Side-chain swaps in a minibinder for HisH

The target is the bacterial imidazole glycerol phosphate synthase subunit HisH: MFESLKKSLSEKPYLGICLGLQVLFSLSEESPKDKGLNIFPEKVERLTKKRNLKIPHMGWNQVEFKKDHFINNDIPNSSNFYFVHSFASKKLNEKNVFSQTEHGEIFNSAVLHENIIGVQFHPEKSGDPGLKFLKNFIDWKI

The starting binder is: RRERIIEILRERAREALDRDTDEAVEALVELFQALVDDAEDPEDVRRVLFRDDDGRLEIYDEER

Modelled complex:
């Protein structure tokens, strides 16, 4: 199953959501025995607890897009998306950072490499910005 | 059973994905909400959308 998914990563639009973002990395602290797809050599790491902040990060939070891309067309920057996660990408090559979000610390809420996009948030639970994100993905032609 | 309902929703989403964009978005939202509601922990739900060699949208929503 991973082999057929890995093949698909090379040519066609790909969107991973939540754990589907994390699987793009070589290793995740959440599932250290599971080998990822190794699209990104960095690690997915547990969020650091800060005073008065809860882990898992649960609820609505702003997403700051760092790049223009077809998939964020007509989505206002700083739109709120729904999050529920304890692990995130924190260290990533700047060229692959698509968006960032702050929850006590800054983490990469979306990552990008060519035809591959991963998001930590749940577009399906994020109201109009989330619906537009999914629509843009479906309409994205390569 | 919940498993049966999820299978029905997955098929509906797959059928909608290449017909009409608005219909596809609605079907994906229904499916993803059901997967999250069924999961013991929402953090454990893995969802991947990709286009196959025929240009058809595919859904990968399992750990295996």
């Amino acid at each position: 199953m991973f082999e057929s998914l890995k093949k698909s990563l090379s040519e066609k639009p790909y969107l991973g959501i939540c754990l589907g973002l994390q699987v793009l990395f070589s290793l995740s602290e959440e599932s250290p025995k599971d080998k990822g797809l190794n699209i990104f050599p960095e690690k997915v790491e547990r969020l650091t607890k800060k005073r008065n902040l809860k882990i898992p990060h649960m609820g609505w939070n702003q997403v700051e897009f760092k790049k223009d891309h077809f998939i964020n067309n007509d989505i206002p920057n700083s739109s709120n998306f729904y999050f529920v996660h304890s692990f995130a990408s924190k260290k990533l090559n700047e060229k692959n950072v698509f968006s960032q979000t702050e929850h006590g610390e800054i983490f990469n809420s979306a990552v990008l490499h060519e035809n591959i996009i991963g998001v930590q948030f749940h577009p399906e639970k994020s109201g109009d910005p989330g619906l537009k994100f999914l629509k843009n993905f479906i309409d994205w032609k390569i | 059973r919940r498993e049966r309902i999820i299978e029905i929703l997955r098929e509906r989403a797959r059928e909608a994905l290449d017909r009409d964009t608005d219909e596809a978005v609605e079907a994906l939202v229904e499916l993803f909400q059901a997967l999250v509601d069924d999961a013991e922990d929402p953090e454990d739900v893995r969802r991947v959308l990709f286009r196959d060699d025929d240009g058809r949208l595919e859904i990968y929503d399992e750990e295996r």

All structures and binding effects here are computed predictions, and none has been measured.

Gain, loss or no change from swapping binder Ala16 to Val and Asp52 to Asn? A predicted gain. Position 16, in the first helix, stays clear of the target, while 52, on the first strand, only grazes target Lys12 before and after. Binder Arg51 picks up target Lys141, but neither swap can be credited alone. This mutant becomes the template, the best design so far, on which further swaps are made.

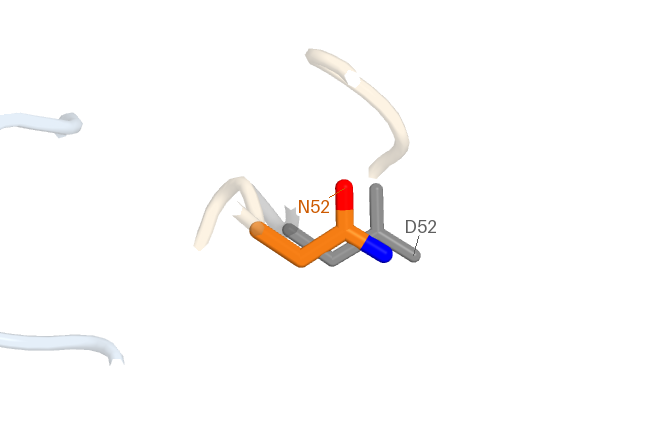
Asp52 to Asn, with the old side chain gray and the new one orange; target residues, blue in the close-ups, are too distant to appear here. Each close-up shows one of several predicted models, with close polar atoms joined by dashes; the text goes by what most predictions agree on, which may be fewer bonds.

Do Leu17 to Trp and Leu49 to Phe help or harm the binder? They harm modelled binding badly, leaving no reliable placement on the target. Leu17 has no lasting target contact, but Leu49 pairs its backbone with target Leu15 and rests against Leu15 and Phe137. Either larger ring might crowd its surroundings. The template stays.

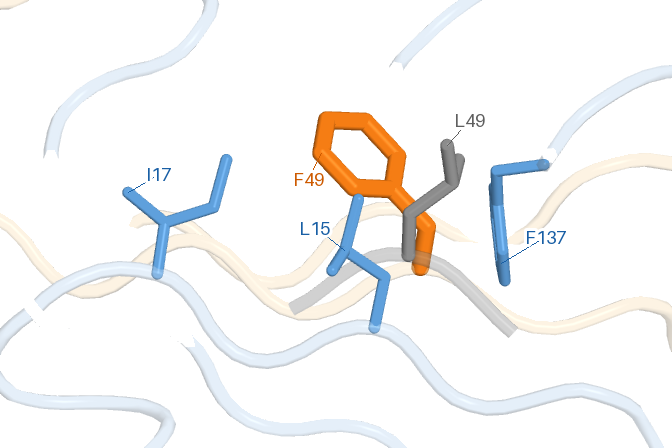
Leu49 to Phe, with target Leu15, Ile17 and Phe137.

Which label fits Leu28 to Phe with Asp37 to Lys: beneficial, detrimental or neutral? Strongly detrimental in prediction, with no dependable complex. In the template's second helix, Leu28 touches target Ile138 and Asp37 forms a salt bridge with target Lys125. Extra bulk or the reversed charge could be responsible, and both swaps are dropped.

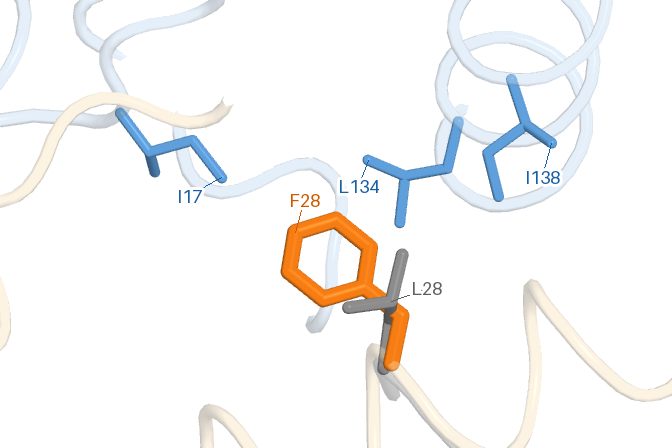
Leu28 to Phe, with target Ile17, Leu134 and Ile138.

Does the Val25 to Gln mutant enhance binding? No, predicted binding falls sharply, and the docking becomes uncertain. Binder Val25, in the second helix, nestles against target Leu134 and Lys135. A longer, polar side chain probably suits this spot poorly, so valine stays.

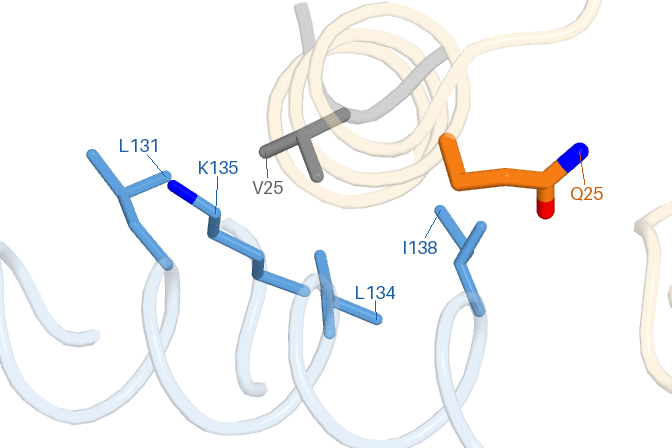
Val25 to Gln, overlaid on the template's pose, with target Leu131, Leu134, Lys135 and Ile138.

Is Val29 to Ile a gain, a loss or no change? A large predicted loss, without a trustworthy binding position. Binder Val29, one helical turn beyond Val25, lies against target Glu124. Isoleucine adds just one carbon, which suggests very little spare room. Valine is retained.

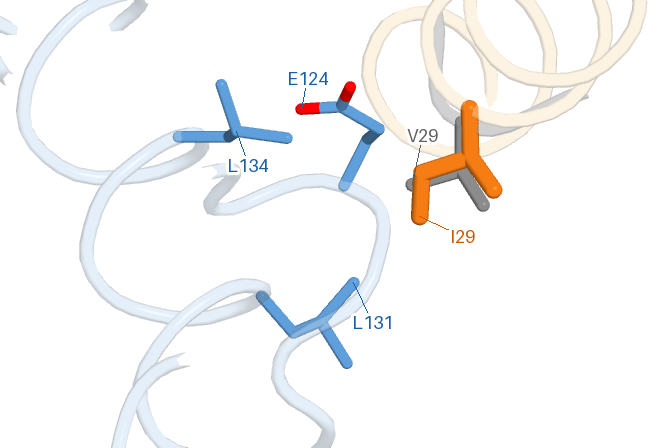
Val29 to Ile, with target Glu124, Leu131 and Leu134.

Put plainly, does Asp53 to Asn help or harm? It greatly harms computed binding, and the binder's placement is in doubt. Asp53, in a binder loop, only brushes target Lys12. Losing its negative charge may matter, but so faint a contact does not explain the drop. The template stands.

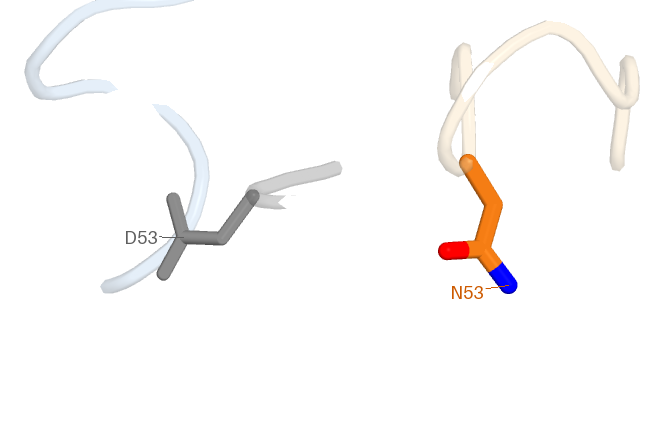
Asp53 to Asn, overlaid on the template's pose, with no target residue near enough to draw.

Is Arg47 to Glu beneficial, detrimental or neutral? Beneficial, by prediction. Both residues, on the binder's first strand, pair backbones with target Ile17, lean on it and hydrogen-bond to target His122. Yet a salt bridge with target Glu124 gives way to neighboring negative charges, and binder Leu28 loses target Ile138. These contacts do not explain the gain. Glu47 joins the template.

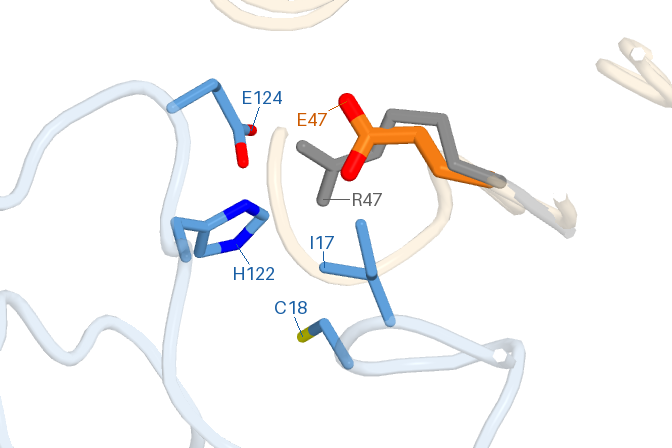
Arg47 to Glu, with target Ile17, Cys18, His122 and Glu124.

Does Asp44 to Arg enhance binding? Yes, it enhances predicted binding. In the binder loop before the first strand, aspartate skims target Leu19, whereas arginine also reaches lightly to target Glu30 and Ser31. A long, positive side chain plausibly suits that acidic neighbor better. Arg44 is carried forward.

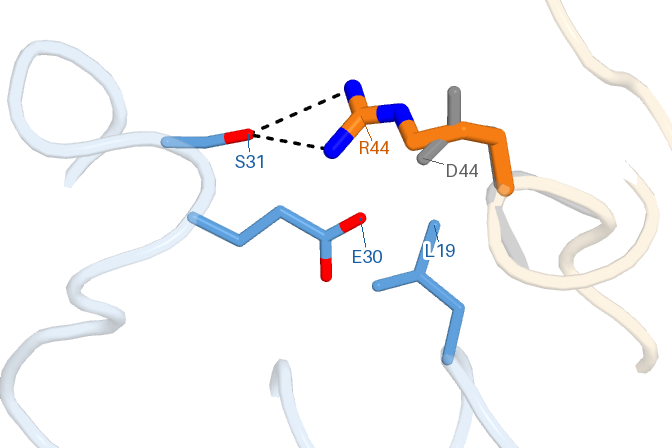
Asp44 to Arg, with target Leu19, Glu30 and Ser31.

Gain, loss or no change from Glu47 to Lys with Leu57 to Val? A modelled loss. Lys47 keeps the contacts with target Ile17 and His122 and restores the salt bridge to Glu124. On the binder's second strand, the shorter Val57 trades target Ile138 for Phe137. Either swap may be at fault, though again that salt bridge accompanies the poorer design. Neither is kept.

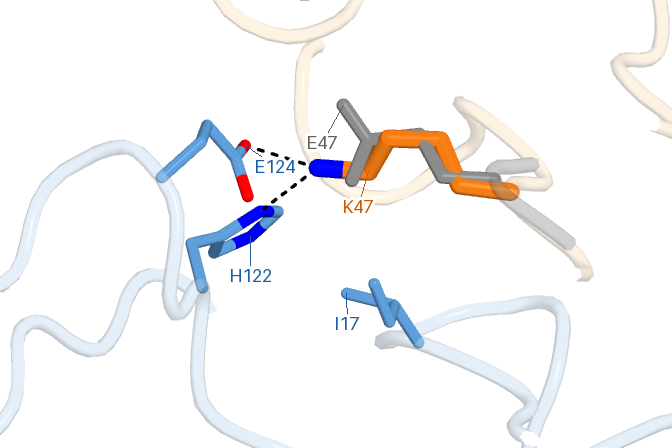
Glu47 to Lys, with target Ile17, His122 and Glu124.

Do Val25 to Trp and Val48 to Thr help or harm? They do severe predicted harm, and no convincing complex emerges. Tryptophan may be too big beside target Leu134 and Lys135, consistent with the earlier glutamine. Threonine adds a hydroxyl where the binder's first strand meets target Tyr14. Their effects cannot be separated, and both valines remain.

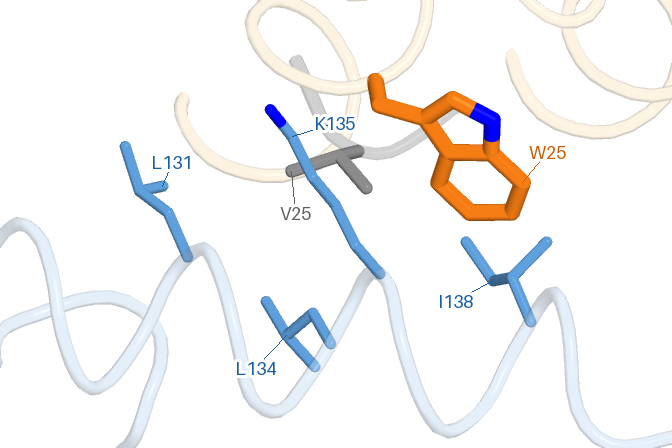
Val25 to Trp, overlaid on the template's pose, with target Leu131, Leu134, Lys135 and Ile138.

Which label suits Leu57 to Trp: beneficial, detrimental or neutral? Detrimental to computed binding. The ring touches target Phe137 as well as Ile138, and a few contacts appear elsewhere. However, binder Arg51 loses its hydrogen bond to the Ile138 backbone and its contact with target Lys141, and binder Glu43 no longer presses against target Ser86. The bulk seems to shift its neighbors, so leucine stays.

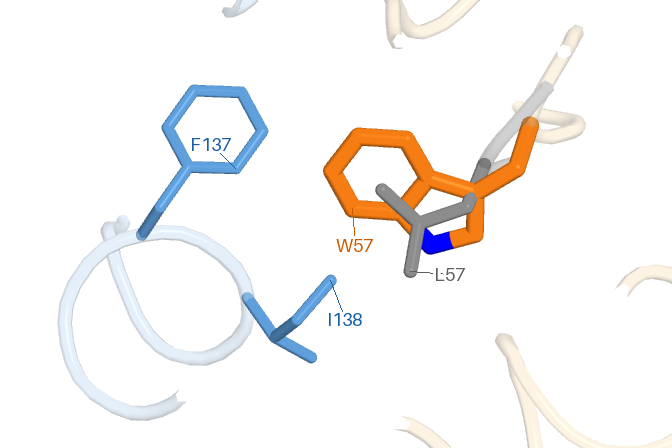
Leu57 to Trp, with target Phe137 and Ile138.

Does the mutant with Asp22 to Pro and Asp37 to Gln enhance binding? No, expected binding drops steeply, with no secure placement. These aspartates on the binder's second helix form salt bridges with target Lys135 and Lys125, respectively. Both charges vanish, and proline may also disturb the helix. The template is unchanged.

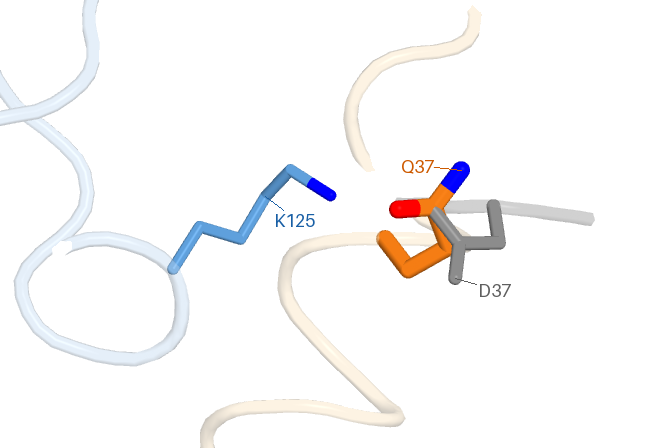
Asp37 to Gln, overlaid on the template's pose, with target Lys125.

Gain, loss or no change from Asp22 to Leu? A predicted loss. The salt bridge with target Lys135 disappears, and leucine finds no lasting contact to replace it. This single swap suggests that the charge pair is useful, and Asp22 is kept.

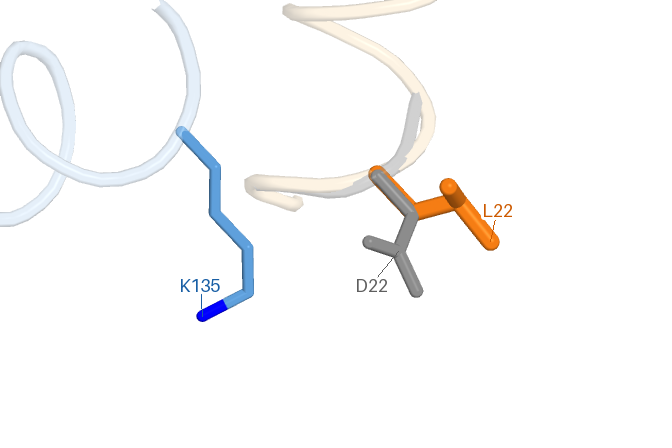
Asp22 to Leu, with target Lys135.

Do Arg46 to Pro and Glu47 to Phe help or harm? They harm predicted binding greatly. Proline, a poor fit for most strands, keeps target Leu19 but gives up Met1 and Leu5. Phenylalanine still pairs with target Ile17 but loses the hydrogen bond to His122. The binder's second helix also loses contacts with target Glu124 and Lys125. Both swaps are discarded.

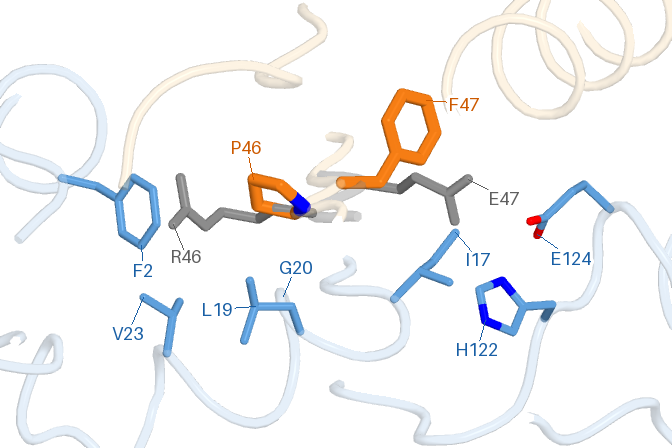
Arg46 to Pro and Glu47 to Phe, with target Phe2, Ile17, Leu19, Gly20, Val23, His122 and Glu124.

Is Ala24 to Gly with Arg46 to Ile beneficial, detrimental or neutral? Beneficial in the model. Position 24, in the binder's second helix, grazes target Ile138 either way. Ile46, like proline, retains only target Leu19, but its branched, hydrophobic side chain favors strands. That may help, although the contacts themselves thin out and neither swap is isolated. Both enter the template.

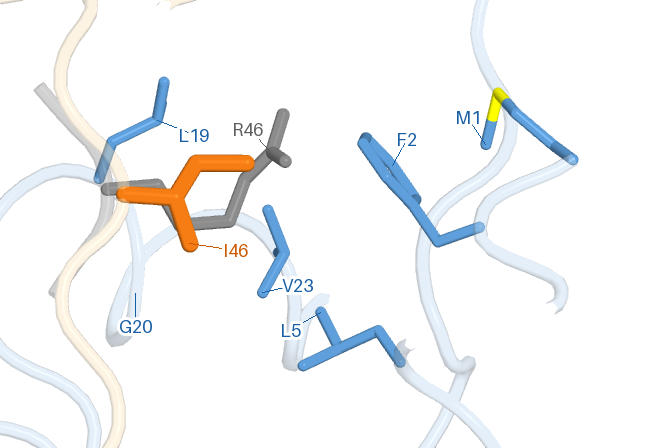
Arg46 to Ile, with target Met1, Phe2, Leu5, Leu19, Gly20 and Val23.

Does Leu9 to Tyr enhance binding? No, it reduces predicted binding drastically, leaving the arrangement uncertain. Leu9, in the binder's first helix, has no stable target contact, so the interface offers no explanation. Tyrosine might upset the binder's own fold. Leucine remains.

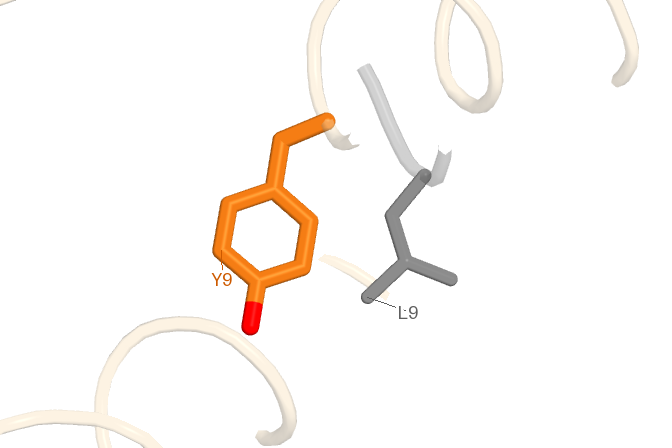
Leu9 to Tyr, overlaid on the template's pose, with no target residue near enough to draw.

Gain, loss or no change from Glu47 to Phe alone? A computed loss. Pairing with target Ile17 survives, but the hydrogen bond to His122 goes. Despite some new contacts elsewhere, binder Gln33 again loses target Glu124, and binder Asp37 its salt bridge with target Lys125. Position 47 appears to need a polar tip, and glutamate stays.

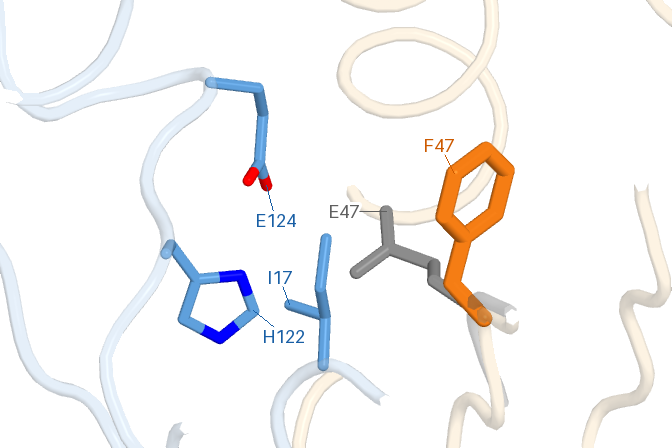
Glu47 to Phe, with target Ile17, His122 and Glu124.

Do Val45 to Glu and Phe50 to Arg help or harm? They harm modelled binding heavily, and no credible docking remains. On the binder's first strand, Val45 lightly meets target Ile17 and Leu19, and Phe50 lies against target Ser8 and Tyr14. Charge at either largely nonpolar spot could be costly. Neither swap is adopted.

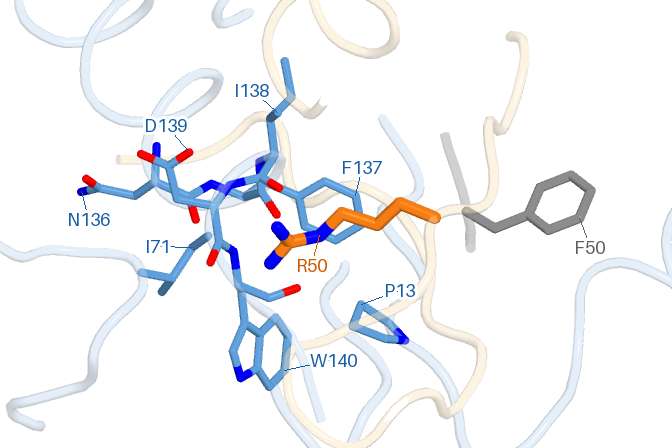
Phe50 to Arg, overlaid on the template's pose, with target Pro13, Ile71, Asn136, Phe137, Ile138, Asp139 and Trp140.

The best design carries Val16, Gly24, Arg44, Ile46, Glu47 and Asn52. It is predicted to bind far better than the start, with a confidently modelled interface, and its sequence is: RRERIIEILRERAREVLDRDTDEGVEALVELFQALVDDAEDPERVIEVLFRNDDGRLEIYDEER

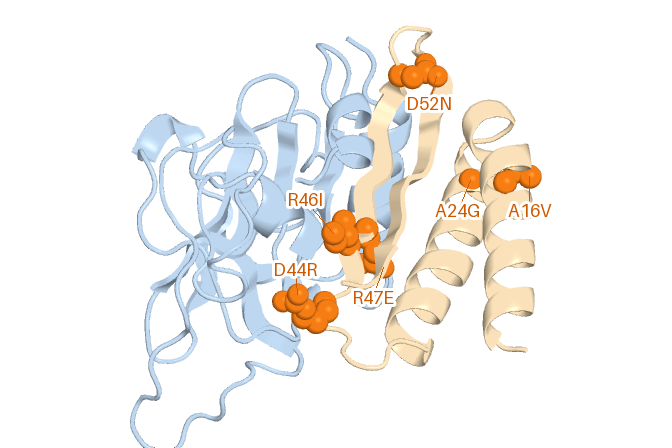
The final complex, with the target pale blue, the binder pale orange and side chains changed from the start as orange spheres.

For this target, the predictions favor a binder strand whose residues 47, 49 and 51 pair backbones with target Ile17, Leu15 and Pro13. Hydrophobic side chains line it: binder Ile46 meets target Leu19, Val48 and Phe50 meet Tyr14, and Leu49 meets Phe137. Position 47 does best with glutamate bonded to target His122, despite nearby Glu124.

The predictions also favor compact valines at binder 25 and 29, against target Leu134 and Glu124, and leucines at 28 and 57, against target Ile138. Around these, binder Asp22 and Asp37 pair with target Lys135 and Lys125, while Arg44 ends up forming a salt bridge with target Glu30 and a hydrogen bond with Ser31.

They disfavor extra bulk at binder 25, 29 and 57, phenylalanine at 47, and removing the charge at 22. They also caution against assuming that positions with little or no target contact, such as binder Leu9 and Asp53, are free to change.